A site that mixes exposed hydrophobic side chains, the edge of a β-sheet and many acidic groups poses a chemical problem: a binder must displace water without leaving polar atoms unpaired. ADP ribosylation factor like GTPase 9 presented such a site to an 89-residue minibinder.

Target sequence: LPRSWLAVVAPATQNKQVLVLGLDGAGKTSVLHTLATNKVQRSVAPTQGFNAVCINNGNMQMEFLEIGGSEPFRSYWKMYLSKVLVLIFVVDSADHGRLSDAKEHLHQLIQKGPALPLVVFANKQDLEDAYSITDIHEVLGLSEIGDDRKLFLFGTHITQNGTDIPSSMQDARELIAQLVSEAQ

Starting binder sequence: METKEERVERFASALLRELERRGLPYEVERSEDRVRIEANGAEVIISADSISLPYRPSRRGGIRGLQIYWYADLNDKNLRDLMAKVVER

Structure prediction before any mutation:
Amino acid sequence: LPRSWLAVVAPATQNKQVLVLGLDGAGKTSVLHTLATNKVQRSVAPTQGFNAVCINNGNMQMEFLEIGGSEPFRSYWKMYLSKVLVLIFVVDSADHGRLSDAKEHLHQLIQKGPALPLVVFANKQDLEDAYSITDIHEVLGLSEIGDDRKLFLFGTHITQNGTDIPSSMQDARELIAQLVSEAQ
Amino acid sequence: METKEERVERFASALLRELERRGLPYEVERSEDRVRIEANGAEVIISADSISLPYRPSRRGGIRGLQIYWYADLNDKNLRDLMAKVVER
Repeated sequence: LPRSWLAVVAPATQNKQVLVLGLDGAGKTSVLHTLATNKVQRSVAPTQGFNAVCINNGNMQMEFLEIGGSEPFRSYWKMYLSKVLVLIFVVDSADHGRLSDAKEHLHQLIQKGPALPLVVFANKQDLEDAYSITDIHEVLGLSEIGDDRKLFLFGTHITQNGTDIPSSMQDARELIAQLVSEAQ
Repeated sequence: METKEERVERFASALLRELERRGLPYEVERSEDRVRIEANGAEVIISADSISLPYRPSRRGGIRGLQIYWYADLNDKNLRDLMAKVVER
């Protein structure tokens, strides 16, 4: 049972550099595993609580913290925002009915917090009815966020375990390492 | 004082003029507070306070990511250099 237990009670996370947030079902865990393994890795269930992953990117080791996206866990999002260096926000590009909720939570989250670099993943781009990344840019109001942080948007999909990752995920992995390095 | 709409159109017109000068085909979609330009295999979003450009535009193939650049962080040279990468892909 080599799984890290992260209870709903907030553990000490002083060395976590990257926070991964997004509504339940957005694919946060799949994105995180894909970043960690350099191979597509599908997660079959939403994360319940907290998930910590250490990712090596050649010349550095990065610690990621994913927090579950269902309503009981969203109250913890702001608590950890001041403890990290980079924010990742994942959305389901095909979940049209909840994109406005994702926008609201994203904007509320960053409105009063530290001006962290923000990396948004428009996930599930392989689905037929997924909004394009330019539509996601508009729907999430990314132009409205303000000029106090670096902001990036990547399209991605997690389709089958073991396949090579999309080039956008390779680009994002390198970017995240650079952002963490710049913040230290 | 330049309005937000005037700023959006100024930057969009600058890019469109350069695309036309080079004979590059493009598609443009205007909305109330932004202009989207598709040209040279890239999608560019011009908004009142930011321009969003392909991340690592020198890569072959389709666009997989965007970087949002805030005009407040750019000077005129930086912005021209960014736009030049769209037309020189």

Binder residues L66 and I68 paired their backbones with the target strand spanning L151 to F154, while other binder residues reached the surrounding helices and loops. Each variant was compared with the baseline, the best design up to that point. All structures and outcomes here were computed, not measured, and reflect assessments of predicted interfaces.

## Variant 1: W70L

Per the model, binding after W70L moved downward relative to the baseline. W70, on the binder's fifth strand, had rested against target S143, I145, G146, D147 and L151 and hydrogen-bonded to the backbone of R149. The variant could not be placed reliably, but leucine probably covered too little surface, and its side chain cannot donate a hydrogen bond.

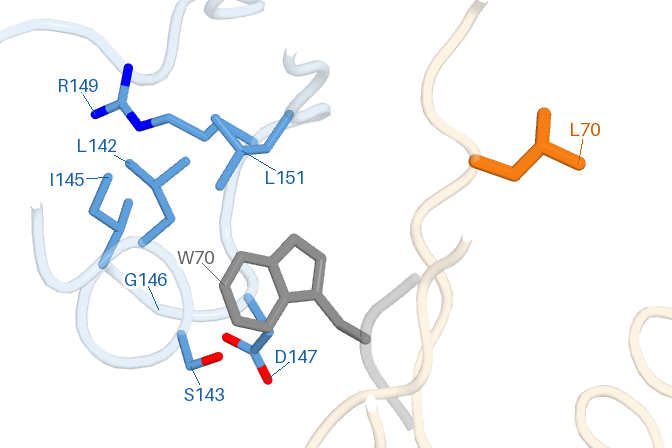
W70L overlaid on the earlier pose near target I145, R149 and L151, with the old side chain gray, the new one orange and target residues blue. Throughout, dashed lines are the polar contacts of just the one model drawn; the text counts only contacts that most of the models share.

## Variant 2: Y55F

In a word, the prediction for Y55F was worse, and by a wide margin. Binder loop residue Y55 had lain against target F152, F154, D171 and L175. Removing only its hydroxyl left no dependable pose. That group may have suited the polar border near D171, but no hydrogen bond was identified, so the contacts did not explain so large a loss.

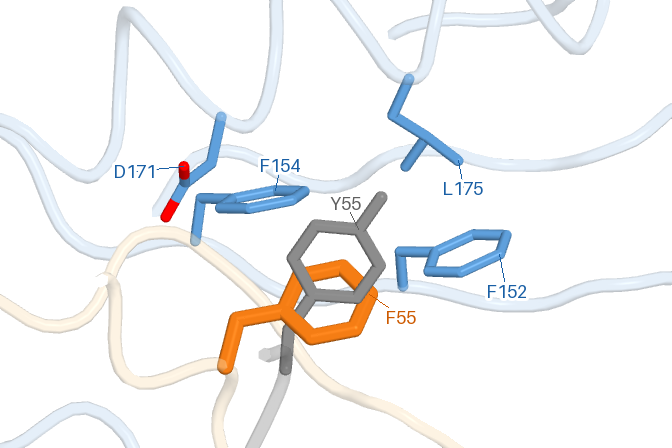
Y55F overlaid on the earlier pose beside target F152, F154, D171 and L175.

## Variant 3: I45R, Y55L, R56V, R64T

Grafting I45R, Y55L, R56V and R64T onto the baseline greatly loosened its predicted grip. Besides removing the Y55 ring, these mutations replaced binder I45, which had touched target T134 and H137; R56, which had salt-bridged to target D171 and E174; and R64, which had met target G155 and S168. The new arrangement was uncertain. Lost packing and charge pairing were plausible causes, but no single mutation could be blamed.

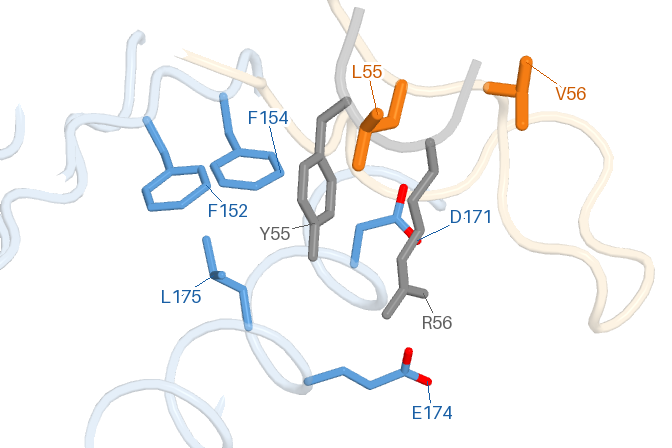
Y55L and R56V overlaid on the earlier pose near target F152, F154, D171 and E174.

## Variant 4: S31R

Against the target, the S31R variant was predicted to perform better than the baseline. Serine, on the binder's first strand, had made no lasting contact, whereas arginine formed a salt bridge with target E138. A long, positive side chain apparently reached an acid that serine could not, outweighing lost packing between binder I68 and target F152. S31R was carried forward.

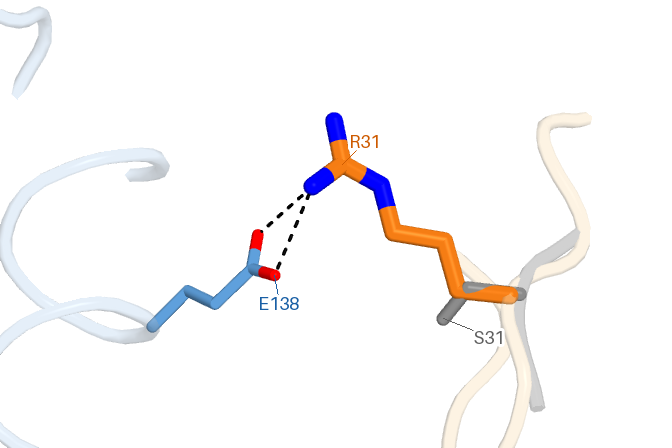
S31R beside target E138.

## Variant 5: W70L

Upon W70L in the new baseline, the complex was expected to form far less readily. Here the binder's tryptophan had hydrogen-bonded to the backbones of target G146 and R149, in addition to its packing. Leucine again yielded no trustworthy placement, suggesting that the added salt bridge could not compensate for losing the ring.

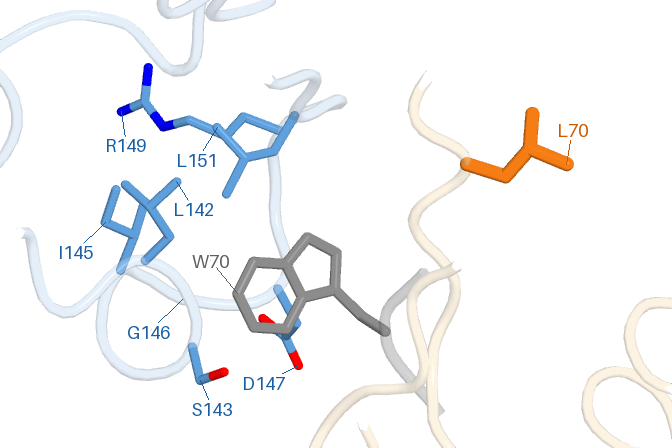
W70L superimposed on the earlier pose near target G146, R149 and L151.

## Variant 6: I63P

After I63P, modelled binding moved upward relative to the baseline. Isoleucine in this binder loop had only grazed target I133. With proline, the backbones of binder P63 and G61 both hydrogen-bonded to target S167, although binder R36 lost its salt bridge to target D135 and binder R64 its backbone bond to target G155. Proline restricts backbone rotation and may have favored a loop shape facing S167. I63P joined the baseline.

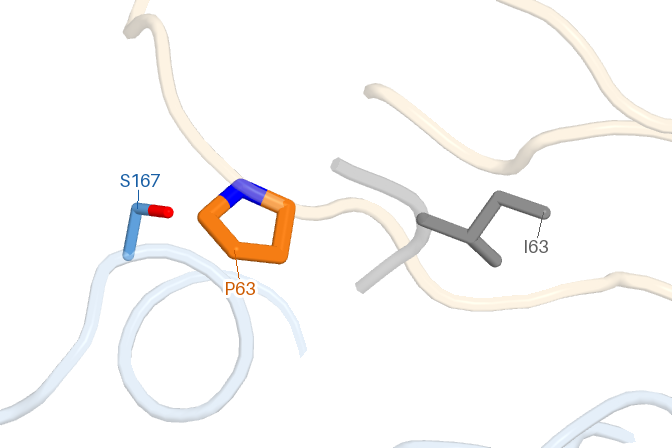
I63P near target S167, with the old binder overlaid on the new pose.

## Variant 7: R34S, S47Y, R60L, A72H

Summed up briefly, R34S, S47Y, R60L and A72H together were predicted to be far worse. Binder R34 had engaged target H137, E138 and S143, and binder R60 had salt-bridged to target D171 and E174; neither replacement kept a steady contact. Binder Y47 did settle against target H137 and S143, and H72 gained a hydrogen bond to target D147, but the binder's G61 bond to target S167 disappeared. The losses probably outweighed the gains, though individual effects were not separable.

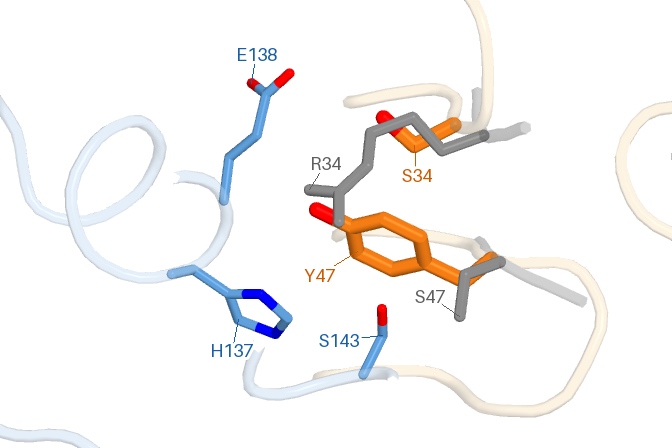
S47Y and R34S near target H137, E138 and S143.

## Variant 8: Q67W

Adding Q67W to the baseline sharply weakened its computed hold on the target. Glutamine, on the binder's fifth strand, had leaned on target F152. Tryptophan merely brushed target L151, and the binder adopted a different pose. The bulky ring may not have fitted beside the paired strands.

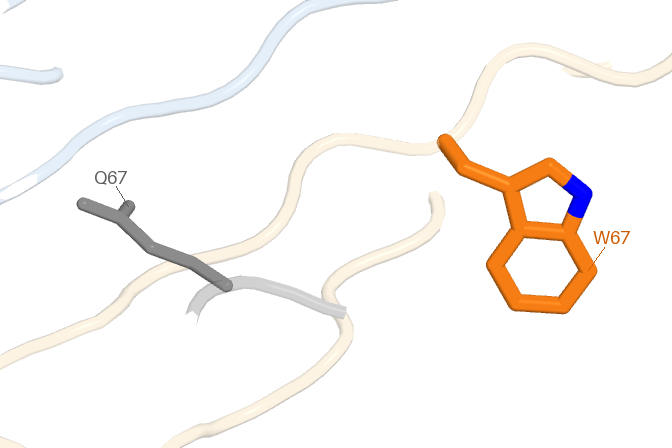
Q67W, with the old binder overlaid on the new pose and no target residue near enough to draw.

## Variant 9: W70F

The W70F variant performed worse than the baseline in the prediction. Phenylalanine retained packing against target S143, I145, G146 and L151, but lost contact with D147 and the hydrogen bonds to the target backbone. Binder A72 also parted from target D147. An aromatic ring alone thus seemed insufficient, with tryptophan's larger surface and ring NH both likely to matter.

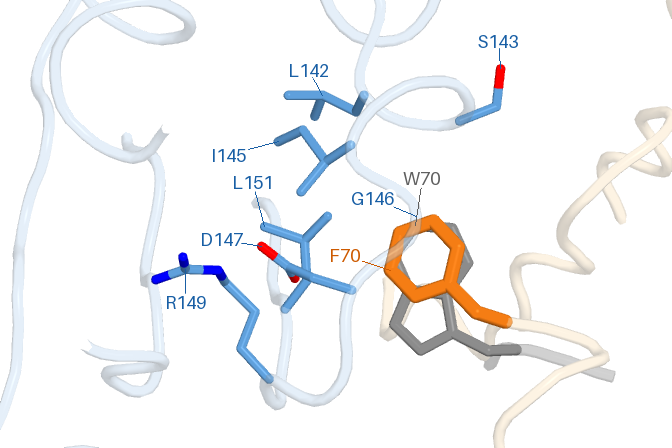
W70F among target S143, I145, G146, D147 and L151.

## Variant 10: I68W

With I68W, the complex was predicted to assemble much less readily. Binder I68 had nestled against target H137, L151 and F152 while pairing its backbone with L151. No convincing pose emerged for the variant. Isoleucine's compact, branched shape suits strands, and tryptophan probably crowded this junction.

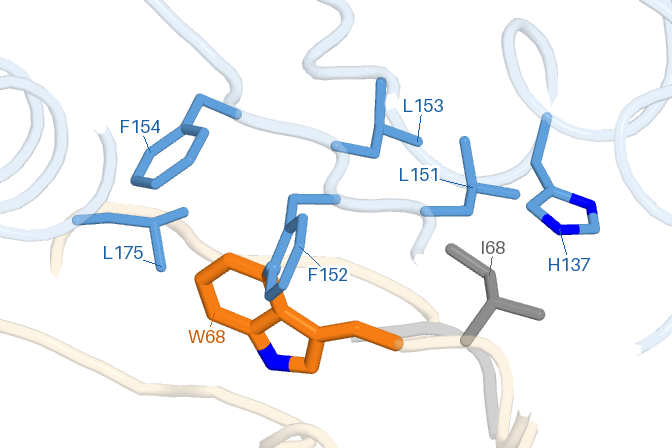
I68W near target H137, L151 and F152.

## Variant 11: W70L

According to the model, binding fell steeply when W70L was applied to the baseline carrying S31R and I63P. Tryptophan had still lain along the target loop from G146 to R149, and the leucine variant's position was unresolved. The binder's proline apparently did not lessen its dependence on W70.

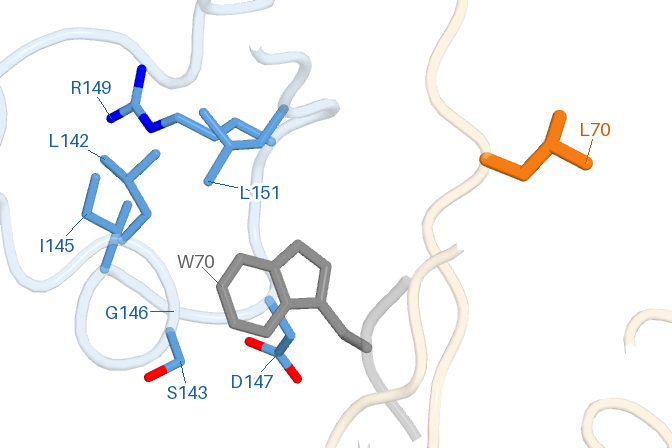
W70L laid over the earlier pose beside target G146, D147 and R149.

## Variant 12: F11Y, A14V, D33N, R34H

The one-word forecast for F11Y, A14V, D33N and R34H was better. Binder positions 11 and 14, in the first helix, and 33, in a loop, made no persistent target contact before or after. On the second strand, H34 kept arginine's packing against target E138 but lost its hydrogen bonds to H137 and S143. Meanwhile, binder R36 gained salt bridges to target D135 and E138. Those may explain the improvement, although no mutation was isolated. All four were carried forward.

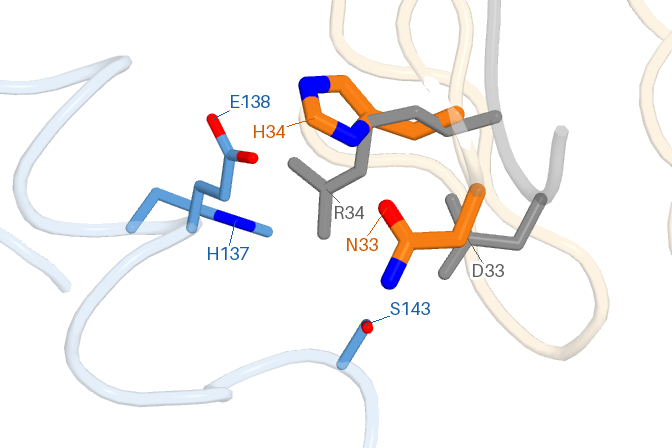
R34H and D33N with target H137, E138 and S143.

## Variant 13: W70L

Grafting W70L onto this updated baseline greatly loosened its expected grip. The binder's tryptophan had kept its packing and its bonds to the backbones of target G146 and R149, while leucine once more left the pose uncertain. The same direction in every background pointed to a local need for tryptophan.

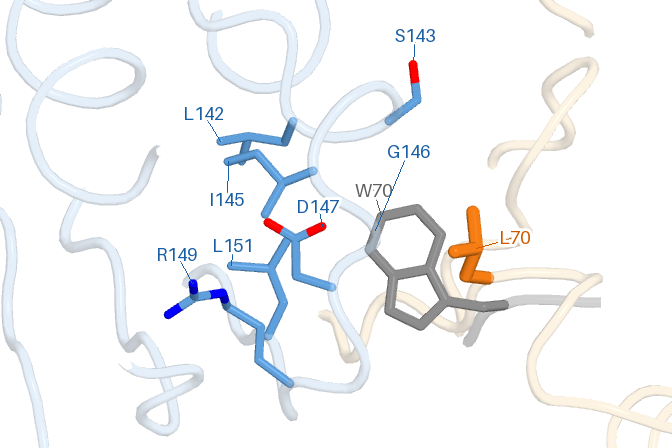
W70L near target I145, G146, R149 and L151.

## Variant 14: Y55W

Against the target, the Y55W variant was modelled as performing worse than the baseline. Tryptophan still touched target F152 and L175 but lost tyrosine's contacts with F154 and D171. Together with Y55F, this suggested that tyrosine's particular shape and polar tip mattered more than aromatic size.

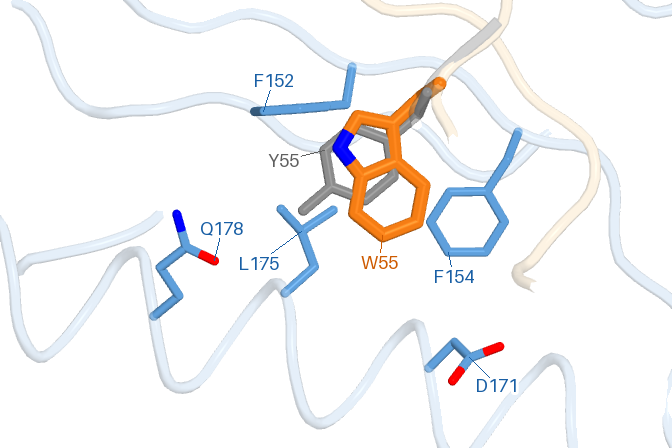
Y55W beside target F152, F154, D171 and L175.

## Variant 15: R36Q, Y55W, L66V, A72R

Upon R36Q, Y55W, L66V and A72R, the complex was predicted to form far less readily. Binder Q36 only skimmed target T134, giving up arginine's hydrogen bonds there and its salt bridges to D135 and E138. Binder V66 kept the backbone pairing with target L153 but no longer reached I133. W55 retained tyrosine's packing partners this time, and binder R72 gained a salt bridge to target D147. Since Y55W alone had cost less, the other mutations probably added to the damage as a group.

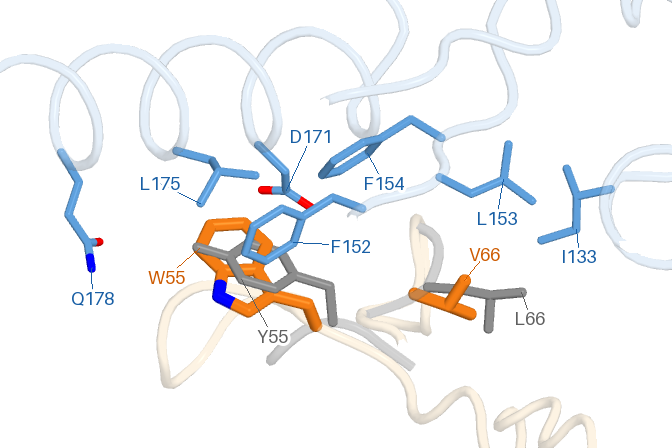
Y55W and L66V near target I133, F152, L153 and F154.

## Variant 16: I45H

Per the model, binding after I45H dropped far below the baseline. Isoleucine, on the binder's third strand, had contacted target T134 and H137, whereas histidine reached only T134. Binder R36 also lost its salt bridges to target D135 and E138. The flat, polar ring probably fitted this helix poorly and disturbed the neighboring charge pairs.

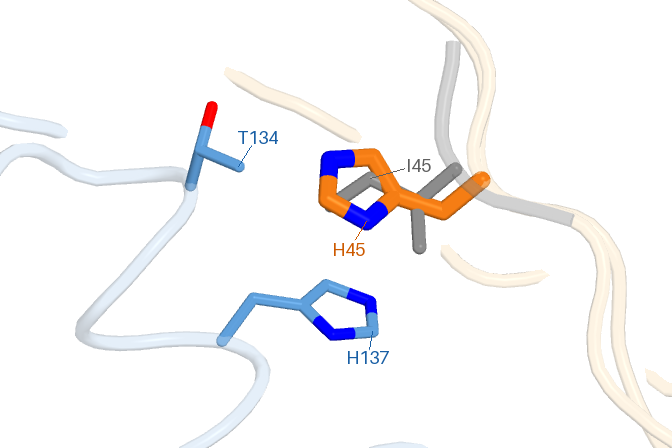
I45H beside target T134 and H137.

## The resulting design

Variant 12 was the best overall, carrying F11Y, A14V, S31R, D33N, R34H and I63P. Its predicted binding was far better than that of the start, and its interface was modelled with confidence.

Final binder sequence: METKEERVERYASVLLRELERRGLPYEVERRENHVRIEANGAEVIISADSISLPYRPSRRGGPRGLQIYWYADLNDKNLRDLMAKVVER

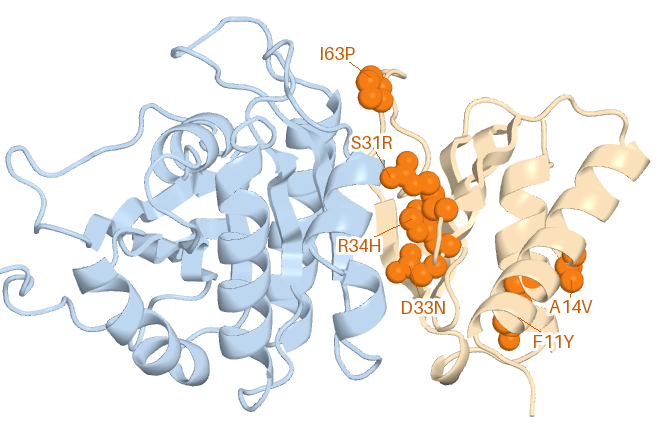
The whole final complex, with the target pale blue, the binder pale orange and side chains that differ from the start as orange spheres.

## What this target wants

The predictions favored a binder strand that paired with target L151 and L153 through I68 and L66, with modestly sized Q67 between them. They preferred tryptophan at binder position 70 for broad packing and hydrogen bonds to the target loop, tyrosine at 55 against target F152 and F154, and aliphatic isoleucine at 45 against target T134 and H137.

Around this core, the favored design placed arginines at binder positions 31, 36 and 56, facing the target acids D135, E138 and E174, and proline at 63 in the loop beside target S167. The predictions argued against shrinking W70, exchanging Y55 even for another aromatic, putting tryptophan at 67 or 68, or placing histidine at 45. They also disfavored combinations that removed salt-bridging arginines, even when new contacts appeared elsewhere.